Side-chain changes in a minibinder against an Acidisoma lipoyl-binding domain-containing protein

The target was a lipoyl-binding domain-containing protein from Acidisoma, or possibly one domain of it.

Target sequence: MDIELVMPVLGEEMEEGQMRTWVKSEGDAVEQGEVIAIISTPKLDMDLECPATGFLKTILVDEDETAAIGAVLAIIETEDEDDAEREAPEQDDEA

Starting minibinder sequence: SEEAAREMYFRILMQLAAMIIKRAFGEDEEGQERMVRRFEEAIRRRNLSAEELERRVIQLVREYRAVKREEGGDEEAYRAALREMLEEFMAQ

Co-folded model of the target and the binder:
């Protein structure tokens, strides 16, 4: 199952961010919550955490490119629906 | 489902195309809008499956990166190369 990794909301007045560094490469295994990239903004750099466990399948926005909030940065392939389904009940939870 | 996946990959392809079109047309907003509509129409009329749309996304990423690697610093030549790449992509 393929899941979109999108540019997250970056703060008030920020409409886009720059992909500074991909910490993972296409084909790498990734886990939910794992930092997989660093986004640069005028205020600060932010860690981008993977939204699901699986594999980083395709990078769409490469290092040094800029993308608007909501743009798809990469595609994550999950091995099955475990991550998306295991906690479906509510939201969040901890933390 | 197949239909949800098709819609997902179609949306990704359109977002990627819009990013490239913005670079290819610069401040020509009307040209950007016309090219986006042409691109969308070209993709829709092929009735591609989700798998085919995914392959076209990967293809567009690769073609775009190839143009970026070959650019020689002349902004107008770069934009023209992007527009040509978009035209060829739409024709396939």
């Amino acid at each position: 199952m393929d899941i979109e990794l999108v540019m997250p909301v970056l703060g008030e007045e920020m409409e886009e961010g720059q992909m500074r560094t991909w910490v993972k490469s296409e084909g790498d295994a990734v886990e939910q919550g794992e930092v997989i990239a660093i986004i640069s903004t005028p205020k600060l750099d932010m860690d981008l955490e993977c939204p699901a466990t699986g594999f980083l399948k395709t990078i769409l926005v490469d290092e040094d490119e800029t993308a608007a909030i909501g743009a798809v940065l990469a595609i994550i392939e999950t091995e099955d629906e475990d991550d998306a389904e295991r906690e479906a009940p509510e939201q969040d939870d901890e933390a | 489902s197949e239909e949800a996946a098709r819609e997902m990959y179609f949306r990704i392809l359109m977002q990627l195309a819009a990013m490239i079109i913005k670079r290819a047309f610069g401040e020509d907003e009307e040209g950007q809008e016309r090219m986006v509509r042409r691109f969308e129409e070209a993709i829709r009329r092929r009735n591609l499956s989700a798998e085919e749309l995914e392959r076209r996304v990967i293809q567009l990423v690769r073609e775009y990166r190839a143009v970026k690697r070959e650019e020689g610093g002349d902004e107008e030549a770069y934009r023209a190369a992007l527009r040509e790449m978009l035209e060829e992509f739409m024709a396939q």

All structures and outcomes were computed rather than measured, so every effect on binding is a prediction.

The first candidate, M8K with R65K and K68R, was predicted to lose heavily to the starting design, the initial reference. In that design, binder Met8 lay against target Asp2 and Glu4, while binder Arg65 and Lys68 formed salt bridges with target Asp62 and Glu65, respectively. The candidate could not be placed reliably on the target, which left the cause unclear.

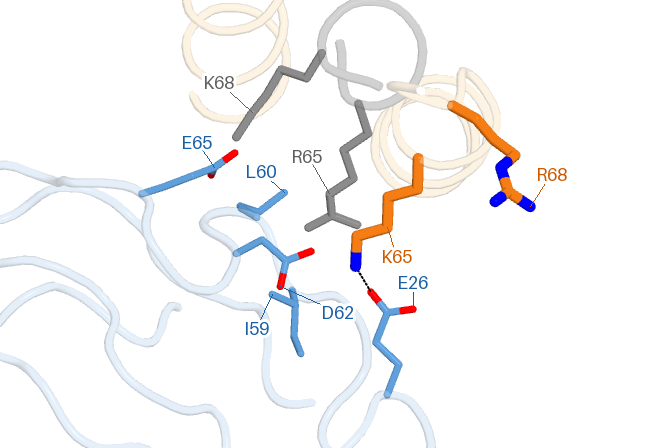
R65K and K68R near target Ile59, Asp62 and Glu65, with old side chains in gray, new ones in orange and target residues in blue. These views use one predicted model apiece and draw its polar contacts as dashes; the text follows the consensus of the predictions, so the two can differ.

E54R with K68I was computed to be strongly unfavorable for binding. Binder Glu54, on helix 3, had paired with target Lys57 while lying near the like-charged target Asp2. Arginine reversed that charge, and isoleucine could not keep the salt bridge to target Glu65, but without a dependable pose neither effect could be examined.

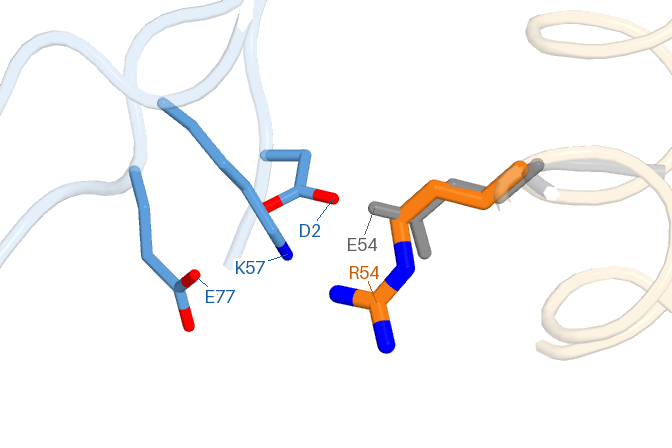
E54R beside target Asp2, Lys57 and Glu77.

With Q15H and E54Q, the predicted interface was far worse than that of the reference. Binder Gln15, on helix 1, had hydrogen-bonded to the backbone of target Val72. Histidine may have failed to reproduce that bond, and glutamine lacked the charge to pair with target Lys57, although the new contacts remained uncertain.

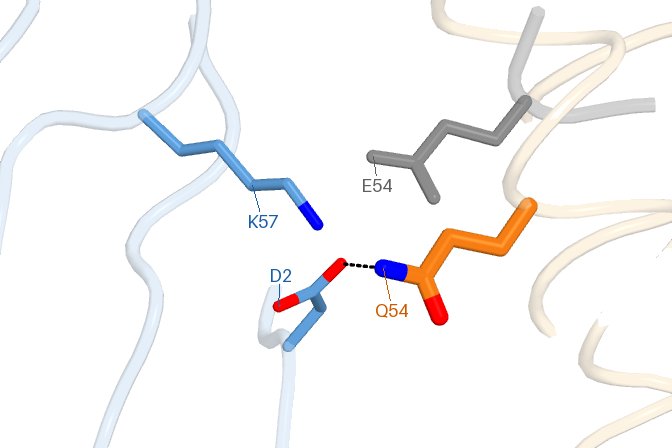
E54Q beside target Asp2 and Lys57.

I12V, E54L and I58T together gave a predicted loss in affinity. Binder Ile12, on helix 1, had rested against target Glu4, Leu60, Val72 and Ile75; the smaller valine kept only Leu60 and Val72. Binder Leu54 and Thr58 merely grazed the target. Thinner hydrophobic packing was a plausible cause, though the salt bridge to target Lys57 also disappeared.

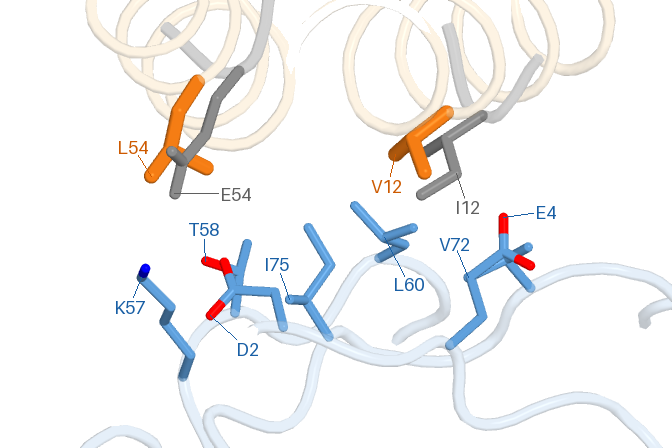
I12V and E54L among target Asp2, Glu4, Lys57, Leu60, Val72 and Ile75.

V57L with K68H was a predicted loser by a wide margin. Binder Val57 had only brushed target Leu60, and the model gave no trustworthy placement to show whether leucine reached further. Histidine, being mostly uncharged at neutral pH, was probably a poor substitute for binder Lys68 opposite target Glu65.

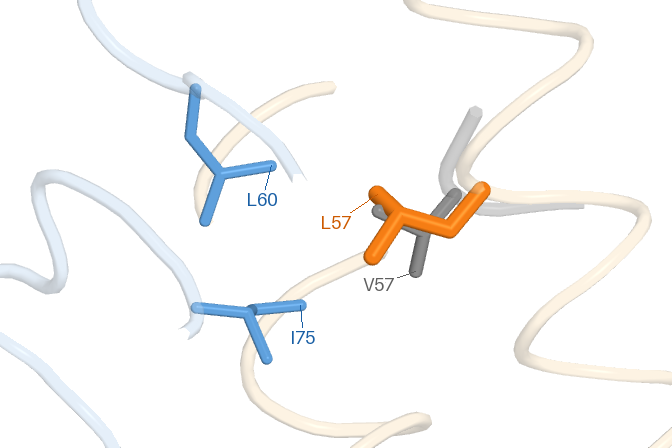
V57L near target Leu60 and Ile75.

V61N with R65M was modelled as highly unfavorable for binding. On helix 3, binder Val61 had covered target Leu60, and binder Arg65 had engaged both target Asp62 and the backbone of target Ile59. No reliable complex emerged. A polar amide facing leucine and a neutral chain facing a carboxylate both seemed poor matches.

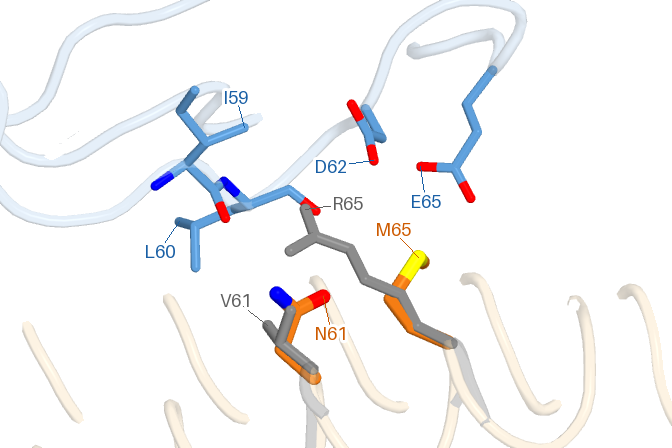
V61N and R65M overlaid on the reference pose, near target Ile59, Leu60, Asp62 and Glu65.

The interface computed for Y9Q with Q15N fell far below that of the reference. Binder Tyr9 had hydrogen-bonded to target Asp2 and leaned on target Ile75. Glutamine removed the ring, and asparagine may have been too short to reach the backbone of target Val72, but the pose was too uncertain to confirm this.

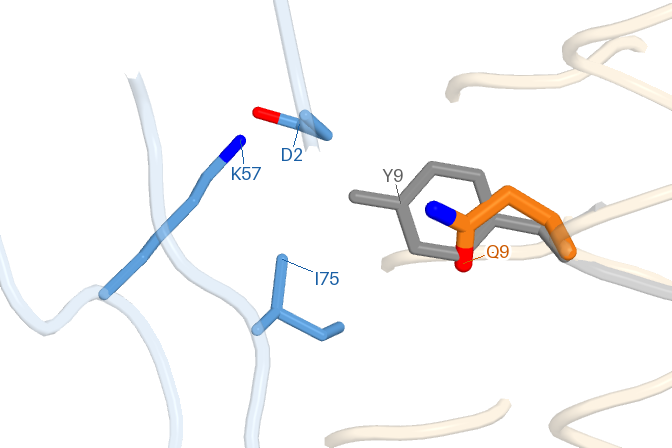
Y9Q overlaid on the reference pose, near target Asp2, Lys57 and Ile75.

R23K with E54Y read as a gain in predicted affinity, and this candidate became the reference. Binder Tyr54 lay against target Lys57 and Ile75 and hydrogen-bonded to target Thr58, against which binder Ile58 now also settled. These contacts, and relief of the repulsion from target Asp2, plausibly outweighed the lost salt bridge. Binder position 23 made no lasting contact with either side chain, though its effect was not isolated.

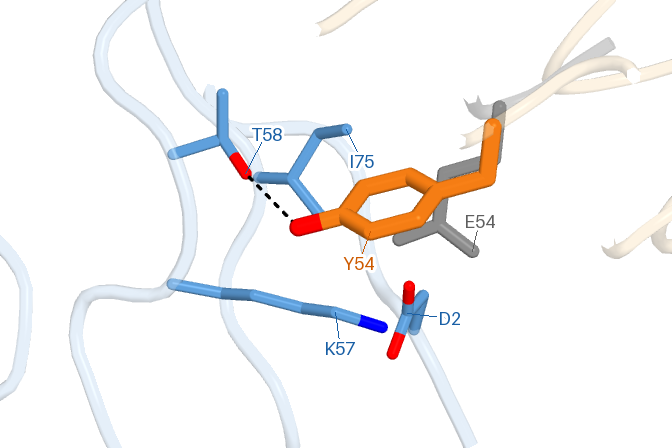
E54Y among target Asp2, Lys57, Thr58 and Ile75.

Y64K with A77R was a predicted winner for binding, and both changes were carried forward. Binder Tyr64, on helix 3, had engaged only target Glu65. Lysine formed salt bridges with target Asp62 and Glu65 and hydrogen-bonded to the backbone of target Leu60, while binder Lys68 lost its own bridge. A flexible cation appeared to suit this acidic patch, although binder Arg77, without a steady contact, may also have contributed.

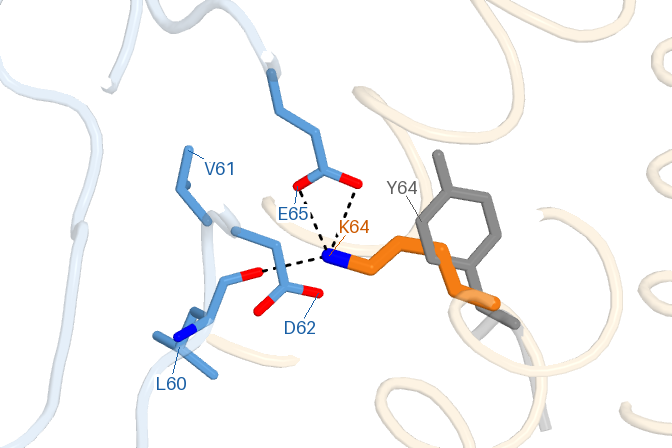
Y64K beside target Leu60, Val61, Asp62 and Glu65.

I58P with E88A was predicted to be very unfavorable for binding. Binder Pro58 scarcely reached target Thr58, and binder Tyr54 lost both its hydrogen bond to that residue and its packing against target Ile75. Proline, which lacks a backbone amide hydrogen, may have disturbed helix 3. Binder position 88 remained outside the interface.

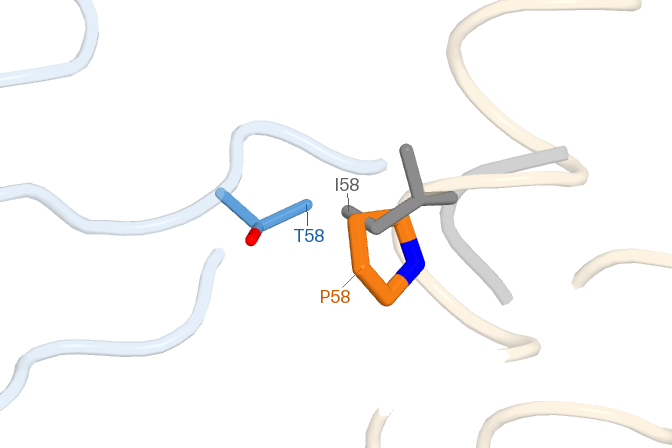
I58P beside target Thr58.

With E3R, Y54L and R62Q, the modelled interface surpassed that of the reference, and all three changes were kept. The contacts did not explain this. Binder Leu54 only skimmed target Asp2, Lys57 and Ile75, the tyrosine hydrogen bond was gone, and binder positions 3 and 62 had no persistent partners. E3R might have improved long-range attraction to this acidic target.

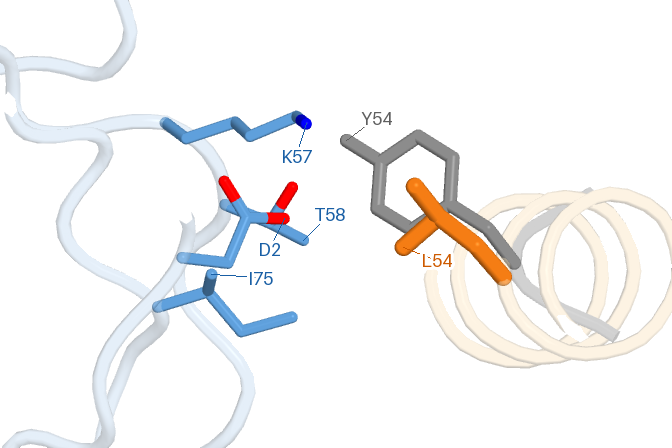
Y54L among target Asp2, Lys57, Thr58 and Ile75.

L54F with R65V amounted to a large predicted loss in affinity. In the reference, binder Arg65 bridged target Glu26 and Asp62 and bonded to the backbone of target Ile59. Valine could do none of this, a plausible reason for the loss, but no credible pose was found and the role of phenylalanine stayed unknown.

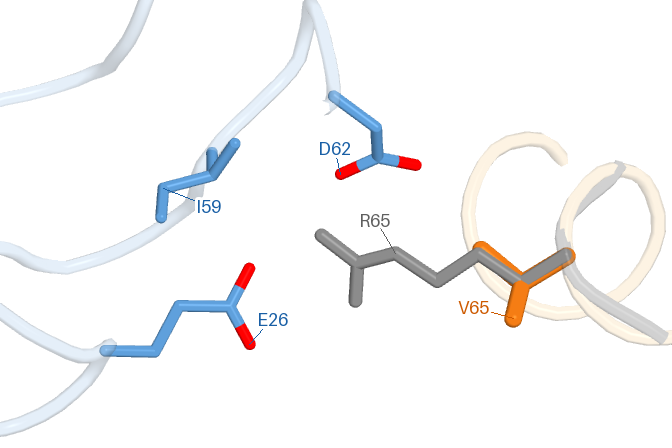
R65V overlaid on the reference pose, near target Glu26, Ile59 and Asp62.

R3E, L54E and K64Y, which restored three starting residues, lost badly in predicted binding. Binder Glu54 regained its bridge to target Lys57 but again sat near target Asp2, and binder Tyr64 lacked the lysine's bridges to target Asp62 and Glu65. Binder Lys68 took these over, apparently without compensating. All three changes made the binder more negative, which probably suited the acidic target poorly.

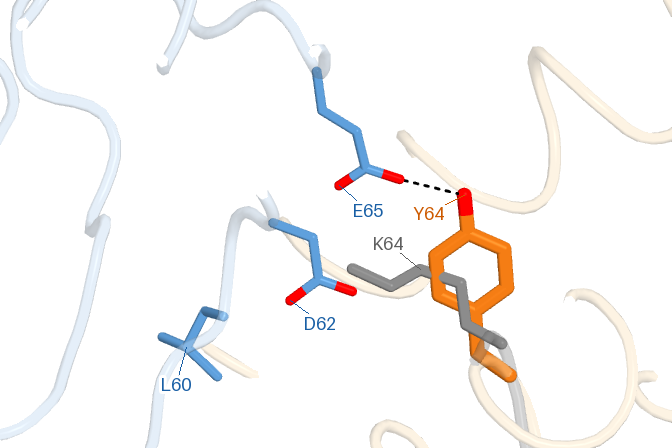
K64Y beside target Leu60, Asp62 and Glu65.

R11K with V61Y was computed to be severely unfavorable for binding. Binder Lys11 preserved the salt bridge to target Glu4, but binder Tyr61 hardly met target Leu60, where valine had fitted closely. The binder shifted, separating its Ile12 from target Leu60 and loosening its Gln15 from target Ala71 and Val72. The ring may have been too bulky for the site.

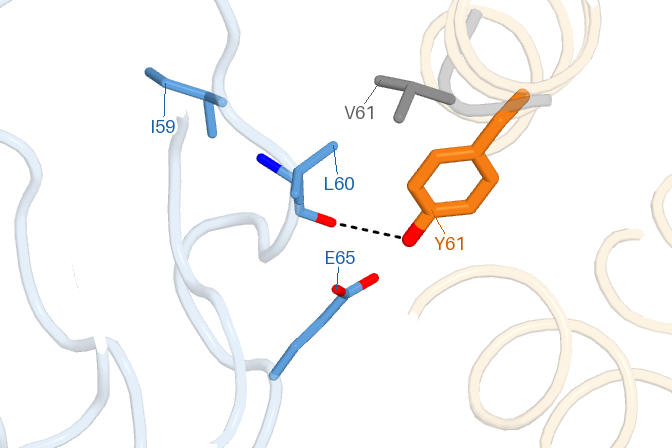
V61Y near target Ile59, Leu60 and Glu65.

For L54W with R65H, the predicted interface was much poorer than that of the reference. Binder Trp54 made fuller contact than leucine, resting on target Lys57, Thr58 and Ile75. Binder His65 hydrogen-bonded to target Asp62 but lacked the arginine's salt bridges and backbone bond, and binder Val61 came away from target Leu60. The added packing seemingly could not offset these losses.

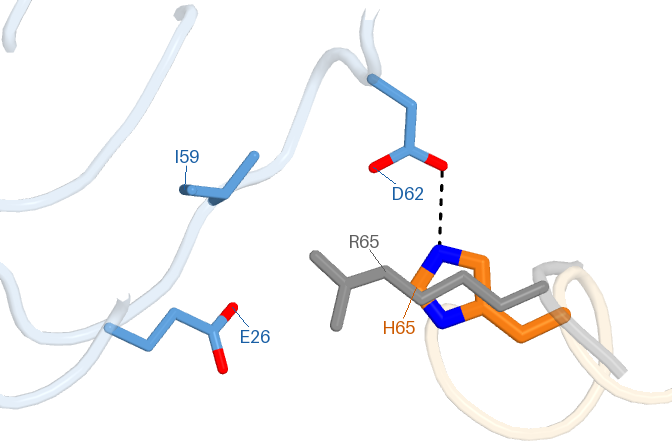
R65H near target Glu26, Ile59 and Asp62.

The prediction for R11A, M19R and K64G was a loss in affinity. Binder Arg19 kept the methionine's contact with target Val61, adding a salt bridge to target Glu65 and a bond to the backbone of target Thr66. Binder Ala11 and Gly64, however, gave up the bridges those positions had made to target Glu4, Asp62 and Glu65, which probably cost more. Glycine may also have weakened helix 3.

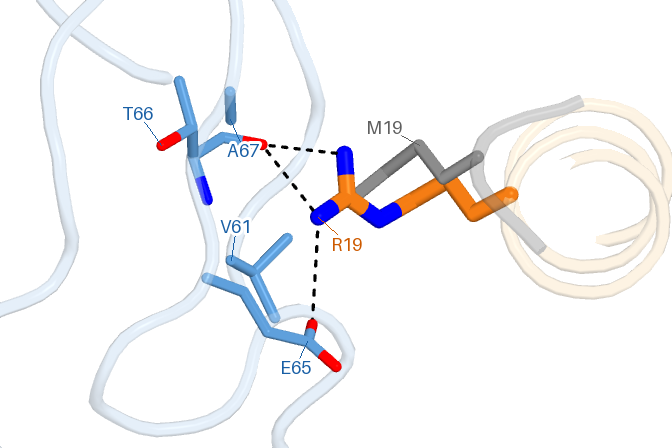
M19R near target Val61, Glu65, Thr66 and Ala67.

I12A with I58T lost to the reference in predicted binding. Binder Ile12 had spanned target Leu60, Val72 and Ile75, whereas alanine reached only Val72. Binder Tyr9 and Leu16 picked up contacts with target Ile75 and Leu60, respectively, and binder position 58 stayed marginal. As with I12V, a smaller side chain seemed to underfill the patch, though both candidates also carried I58T.

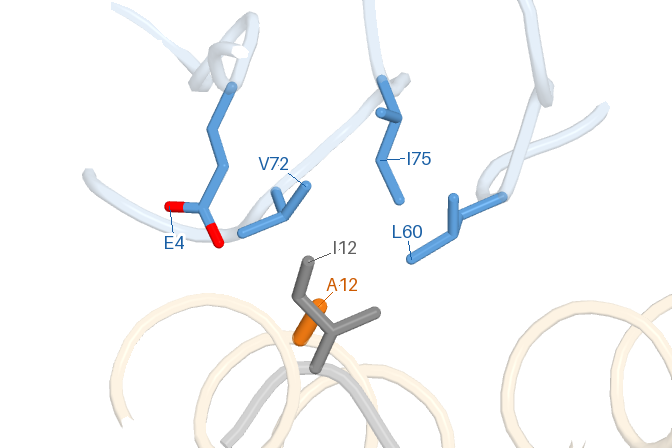
I12A among target Glu4, Leu60, Val72 and Ile75.

The best design was therefore the eleventh candidate, which differed from the start by E3R, R23K, E54L, R62Q, Y64K and A77R. Its predicted binding was far better than that of the starting design, and its interface was modelled with confidence.

Final sequence: SERAAREMYFRILMQLAAMIIKKAFGEDEEGQERMVRRFEEAIRRRNLSAEELLRRVIQLVQEKRAVKREEGGDEERYRAALREMLEEFMAQ

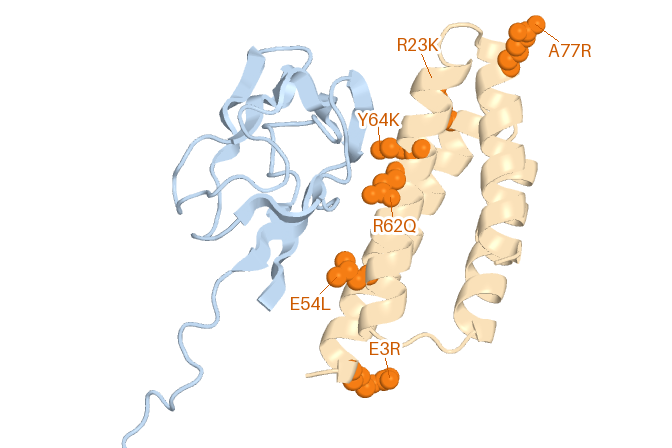
The final complex, with the target in pale blue, the binder in pale orange and side chains that differ from the start as orange spheres.

Overall, the predictions favored close hydrophobic packing bordered by positive charge, although no change was tested alone and each preference remained an inference. On binder helix 1, they favored a full-sized Ile12 against target Leu60, Val72 and Ile75. Around it, binder Met8, Tyr9 and Arg11 met target Asp2 and Glu4, binder Gln15 bonded to the backbone of target Val72, and binder Met19 covered target Val61. On binder helix 3, they favored a compact, nonpolar Val61 on target Leu60, with binder Lys64 and Arg65 pairing with target Glu26, Asp62 and Glu65. Binder position 54 fared best with uncharged leucine or tyrosine. For the binder, the predictions argued against shrinking Ile12, replacing Arg65, putting a polar or bulky residue at position 61, introducing proline or glycine into helix 3, and restoring negative charge near target Asp2.